Client: The target is peptide methionine sulfoxide reductase MsrB, or possibly one domain of it: MTKVKINQDLLKKLSKEQIDVCFYKGTEAPFTGKYLDNKEKGMYHCAVCGNPLFSSDTKFESGTGWPSFYDVVTKGNVKLLEDVGYGMHRTEVLCSNCEAHLGHVFNDGPIDKTGLRYCINSLALNFKKA

The starting nanobody, numbered sequentially rather than by an antibody scheme, is: QVQLQESGGGLVQAGGSLRLSCKASGIIFSILYMTWYRQAPGKERELVALITPEDDTRTVDSVKGRFTISRDNVQNTVYLEMNNLKPEDTAVYYCNAVDAKLPSGYWGQGTQVTVSS

Where do they meet?

Consultant: The target's loop residues P30 and F31 lie against the nanobody's CDRs. Another target loop, carrying E61, G63, T64 and W66, meets the framework and CDR3, which also reaches the strand residues M88, F106 and R117. Every structure and binding change here is computed, with none confirmed by measurement. Each round is compared with the parent sequence, the best design so far.

Client: True or false: the binder mutation A100K leaves binding about equal?

Consultant: False; predicted binding is worse. A100 in CDR3 packs against the target's P30, while the lysine variant finds no reliable pose. A long, charged side chain may fit poorly beside that nonpolar ring.

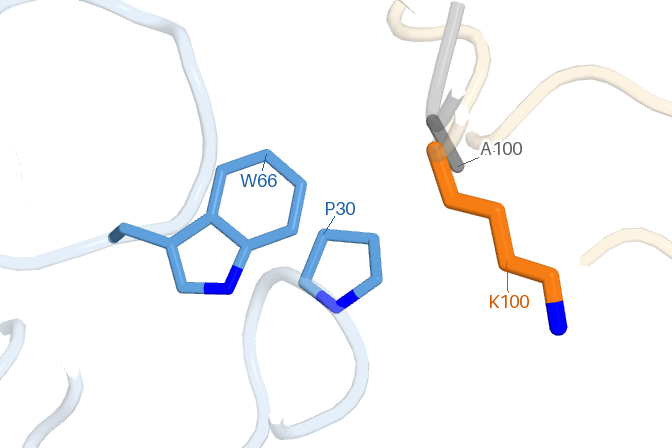
A100K near target P30 and W66, with the old side chain gray, the new one orange and target residues blue. Dashes in these pictures mark polar contacts in a single prediction; a bond that most other predictions lack is treated as absent in the text.

Client: Is it true that L50F leaves binding unaffected?

Consultant: No, it is expected to drop. L50 in CDR2 rests on the target's F31, and with phenylalanine the placement becomes uncertain. Both are hydrophobic, so the ring's shape or bulk is the likely problem.

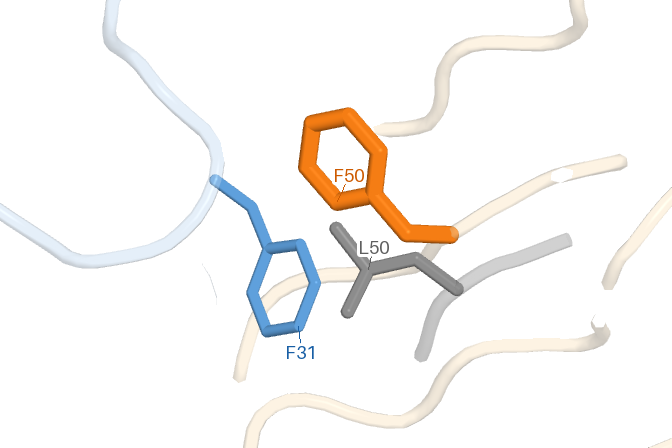
L50F beside target F31.

Client: Would Y33W outcompete the parent sequence?

Consultant: No, it is predicted to lose. Y33 in CDR1 covers the target's P30 and F31. Tryptophan yields no dependable complex, perhaps because its larger ring system cannot sit the same way.

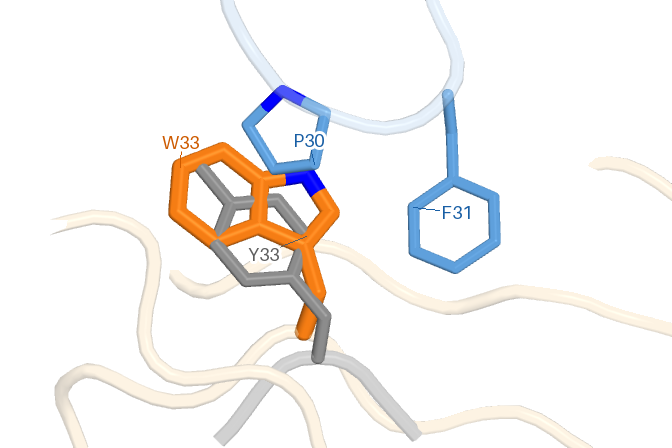
Y33W with target P30 and F31.

Client: My claim is that R58P binds about as well as the parent sequence.

Consultant: True, as modelled. R58 in CDR2 hydrogen-bonds to the backbone of target F31, while proline makes no lasting contact. That bond seems dispensable, but with no gain we keep arginine.

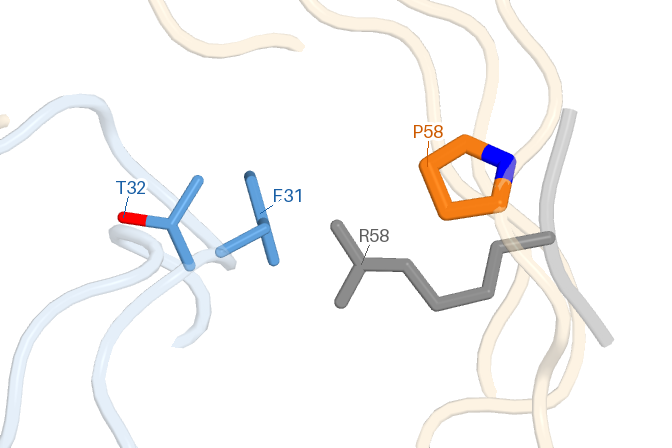
R58P near target F31 and T32.

Client: Does R58L leave binding unchanged?

Consultant: No, predicted binding falls. Leucine cannot make arginine's bond to F31, and the pose becomes doubtful. Since proline also lacks that bond, the contacts don't explain the difference.

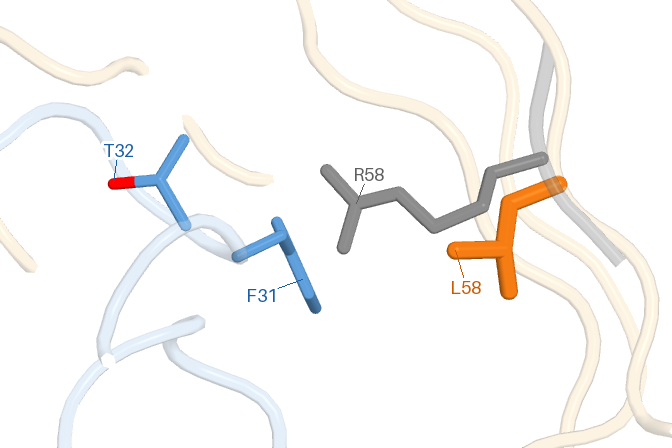
R58L near target F31 and T32.

Client: Would Y33M beat the parent sequence?

Consultant: No, it should lose, by the predictions. Methionine replaces the flat ring on the target's P30 and F31 with a flexible chain, and no clear pose emerges. Hydrophobicity alone appears insufficient.

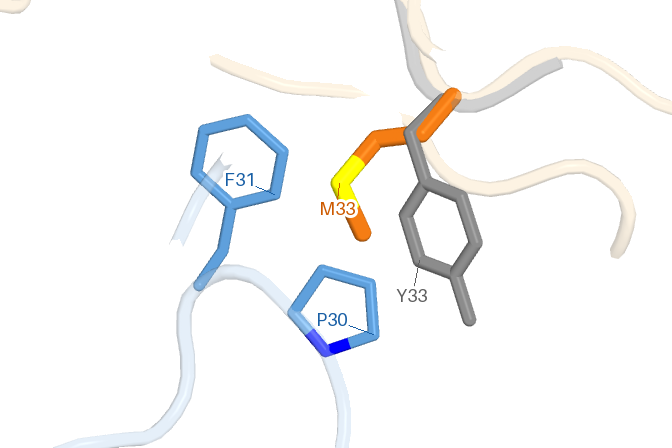
Y33M laid onto the earlier design's pose, with target P30 and F31.

Client: True or false: S104I and the parent sequence bind about equally?

Consultant: True, in the model. S104 in CDR3 only grazes the target's T64, D108 and R117, and isoleucine holds no steady contact, so little seems gained or lost. Serine stays.

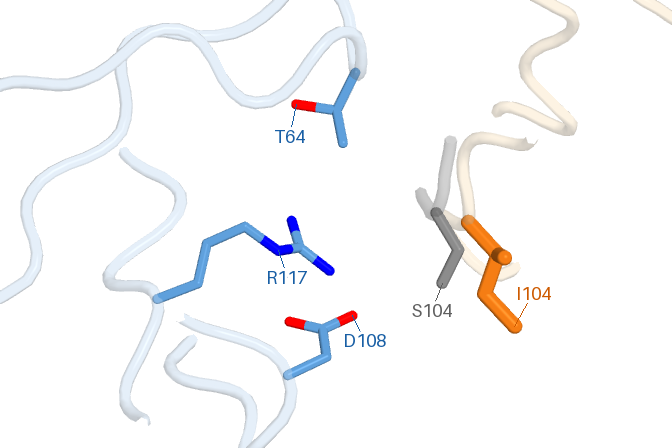
S104I near target T64, D108 and R117.

Client: Is binding indifferent to V98H?

Consultant: No, it is computed to weaken. V98 in CDR3 nestles against the target's F31 and T64. Histidine gives no trustworthy pose, and may be too large and polar for that space.

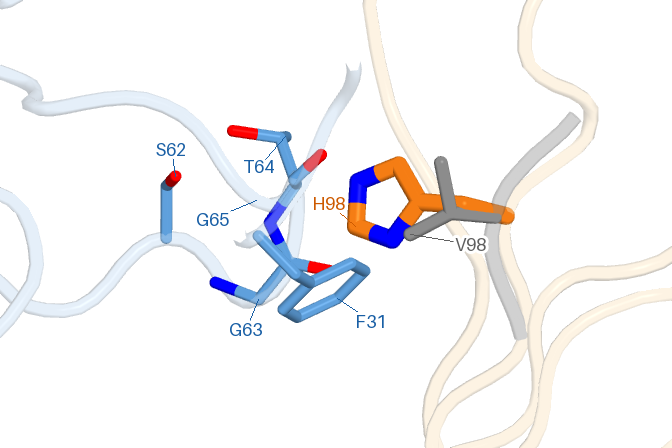
V98H laid onto the earlier design's pose, with target F31 and the S62 to G65 loop.

Client: Would N96H win against the parent sequence?

Consultant: No, a loss is predicted. N96 in CDR3 lies against the target's G63, whereas the histidine variant cannot be placed reliably. Glycine lets a partner come close to the backbone, possibly too close for a ring.

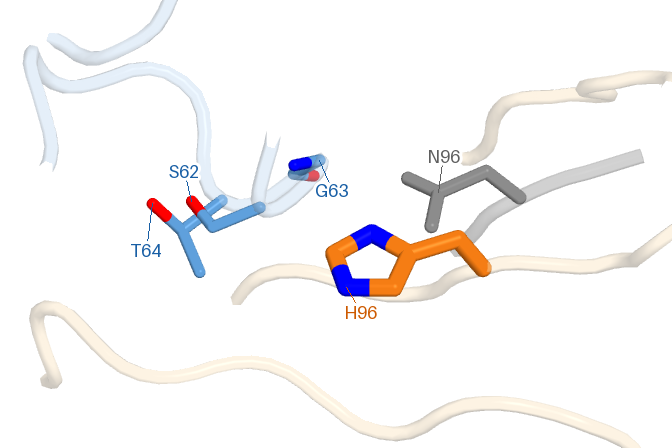
N96H beside target S62, G63 and T64.

Client: Suppose I claim Y33V matches the parent sequence.

Consultant: False; modelled binding is worse, and the pose is uncertain. Short, branched valine probably cannot span the target's P30 and F31 as tyrosine does.

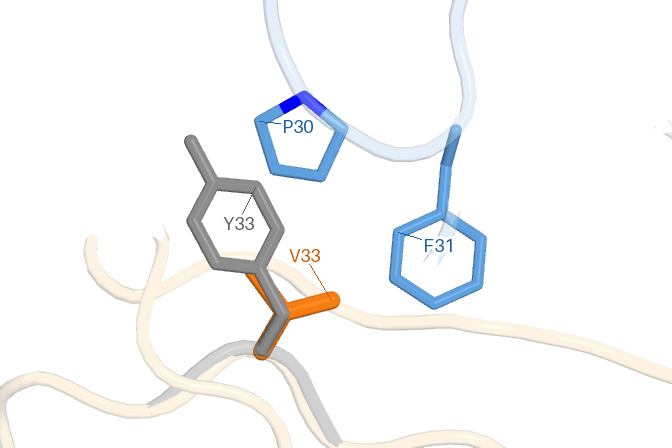
Y33V laid onto the earlier design's pose, with target P30 and F31.

Client: Is it true that P103Q makes no difference?

Consultant: No, predicted binding rises sharply. P103 in CDR3 packs on the target's W66 and F106, with a backbone hydrogen bond to R117. Glutamine keeps these, reaches C119 and hydrogen-bonds to the target's R90 and H104. Its amide, which can both donate and accept bonds, seems well suited to the polar groups beyond the aromatic rings. The binder's framework Y37 loses its bond to E61 and its packing on G63, evidently an affordable cost. This becomes the parent sequence.

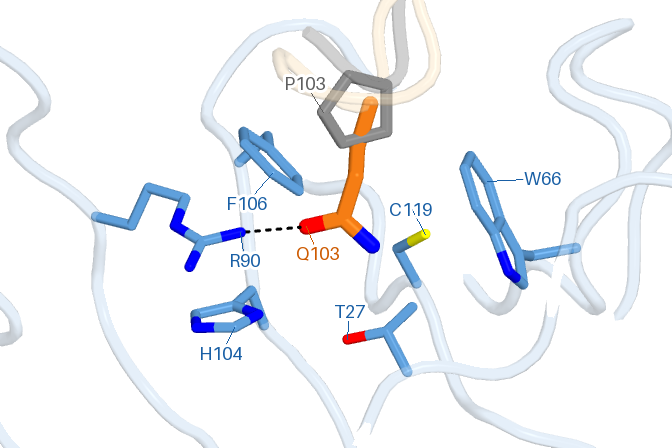
P103Q among target T27, W66, R90, H104, F106 and C119.

Client: Would S104Y outcompete that parent sequence?

Consultant: No, it is expected to lose. Where serine brushes the target's T64 and R117, tyrosine packs on F106. The binder's V98 also gains contact with P30 and W66, and A100 with W66. However, N96 leaves G63 and Q103 loses its bond to R90, suggesting that the ring shifts CDR3 at the expense of more valuable contacts.

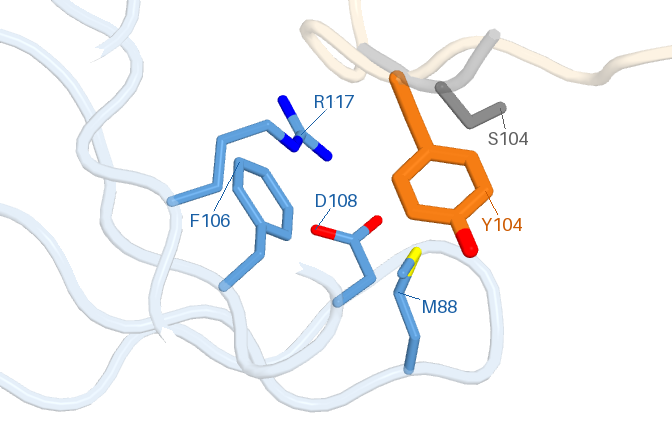
S104Y with target M88, F106, D108 and R117.

Client: True or false: G105A binds about the same?

Consultant: False; it is predicted to bind better. G105 in CDR3 scarcely meets the target's T64, whereas alanine packs on G63 and T64, and the binder's Y37 regains its bond to E61. The methyl group plausibly fills a small gap and may steady the backbone. The parent sequence now carries P103Q and G105A.

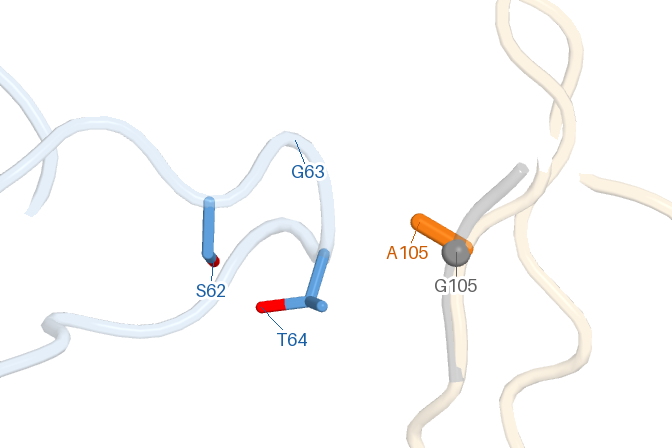
G105A beside target S62, G63 and T64.

Client: Would Y33Q leave binding as it is?

Consultant: No, a large drop is predicted. Tyrosine's packing on the target's P30 and F31 gives way to an unsettled pose. Together with tryptophan, methionine and valine, glutamine suggests that this patch wants a flat ring of about tyrosine's size.

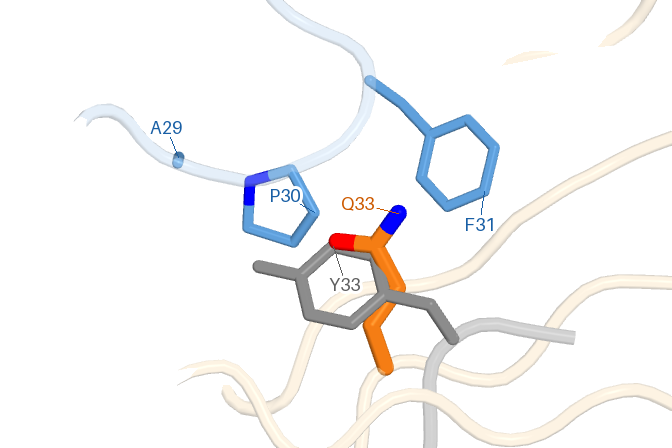
Y33Q near target A29, P30 and F31.

Client: Could V98N outcompete the parent sequence?

Consultant: No, it loses badly in the model. Asparagine keeps valine's contacts with the target's F31 and T64 and adds hydrogen bonds to the backbone of G63 and T64. Those may not repay the cost of stripping water from an amide beside F31. As with histidine, polarity seems unwelcome.

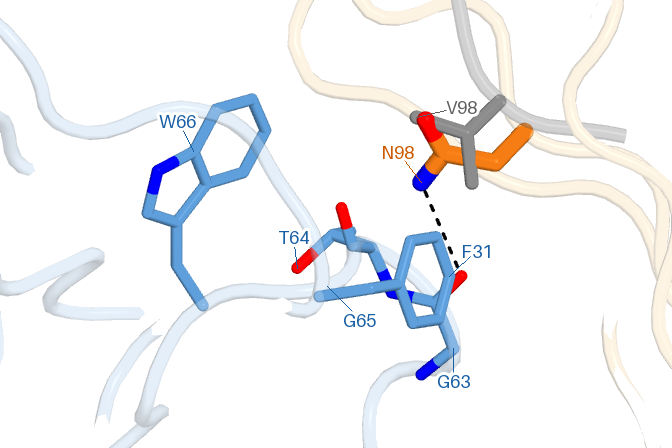
V98N with target F31 and the G63 to W66 loop.

Client: My claim is that A100L and the parent sequence bind equally.

Consultant: False; predicted binding is much worse. Leucine keeps alanine's contact with the target's P30 and adds W66, which the binder's V98 now touches too. Those contacts don't explain the loss, though the lysine result also suggests that this position needs to stay small.

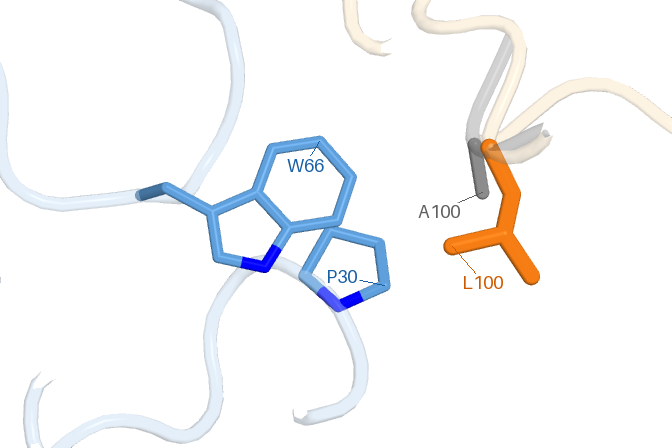
A100L with target P30 and W66.

Client: Is binding unaffected by S104K?

Consultant: No, it is predicted to rise. Serine skims the target's T64 and R117, and lysine only skims T64, so direct contacts offer no explanation. Lysine may simply suit an exposed position, where isoleucine adds nothing and tyrosine appears to disturb its neighbours. The mutation is kept.

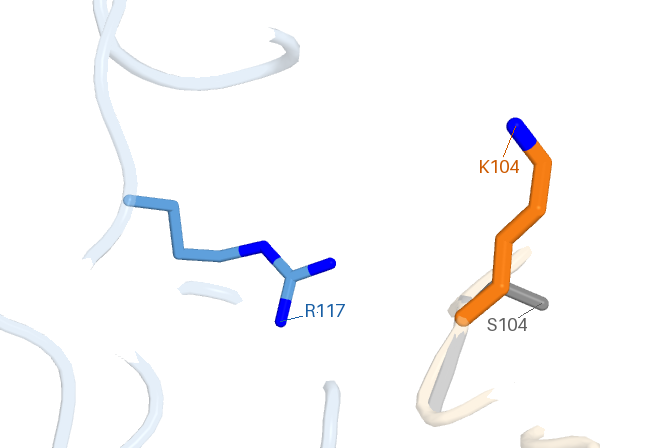
S104K near target R117.

Client: Which design is best overall?

Consultant: The one combining P103Q, S104K and G105A, with a confidently modelled interface and far better predicted binding than the start: QVQLQESGGGLVQAGGSLRLSCKASGIIFSILYMTWYRQAPGKERELVALITPEDDTRTVDSVKGRFTISRDNVQNTVYLEMNNLKPEDTAVYYCNAVDAKLQKAYWGQGTQVTVSS

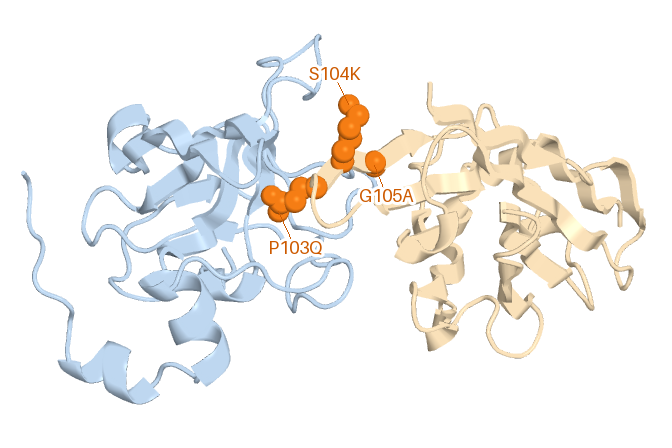
The final complex, with the target pale blue, the binder pale orange and the side chains that differ from the start as orange spheres.

Client: So what does this target want from a binder?

Consultant: Around the target's P30 and F31, the predictions favor closely fitted packing: tyrosine at binder position 33, leucine at 50, nonpolar valine at 98 and small alanine at 100. Against the target's G63 and T64, they favor compact residues: alanine at 105 and asparagine at 96, which in the final model also bonds to the G63 backbone. Glutamine at 103 gives the largest predicted gain, passing the target's W66 and F106 to hydrogen-bond with R90 and H104. Lysine is preferred at 104 despite minimal contact.

The framework contributes too, with Y37 bonding to the target's E61, E44 forming a salt bridge with K39, and W107 resting on G63, though these positions are untested. The predictions argue against replacing Y33, adding bulk at 50, 96 or 100, and placing polar groups at 98, leucine at 58 or tyrosine at 104. Extra contacts alone are a poor guide, since V98N, A100L and S104Y all add some and are all predicted to bind worse.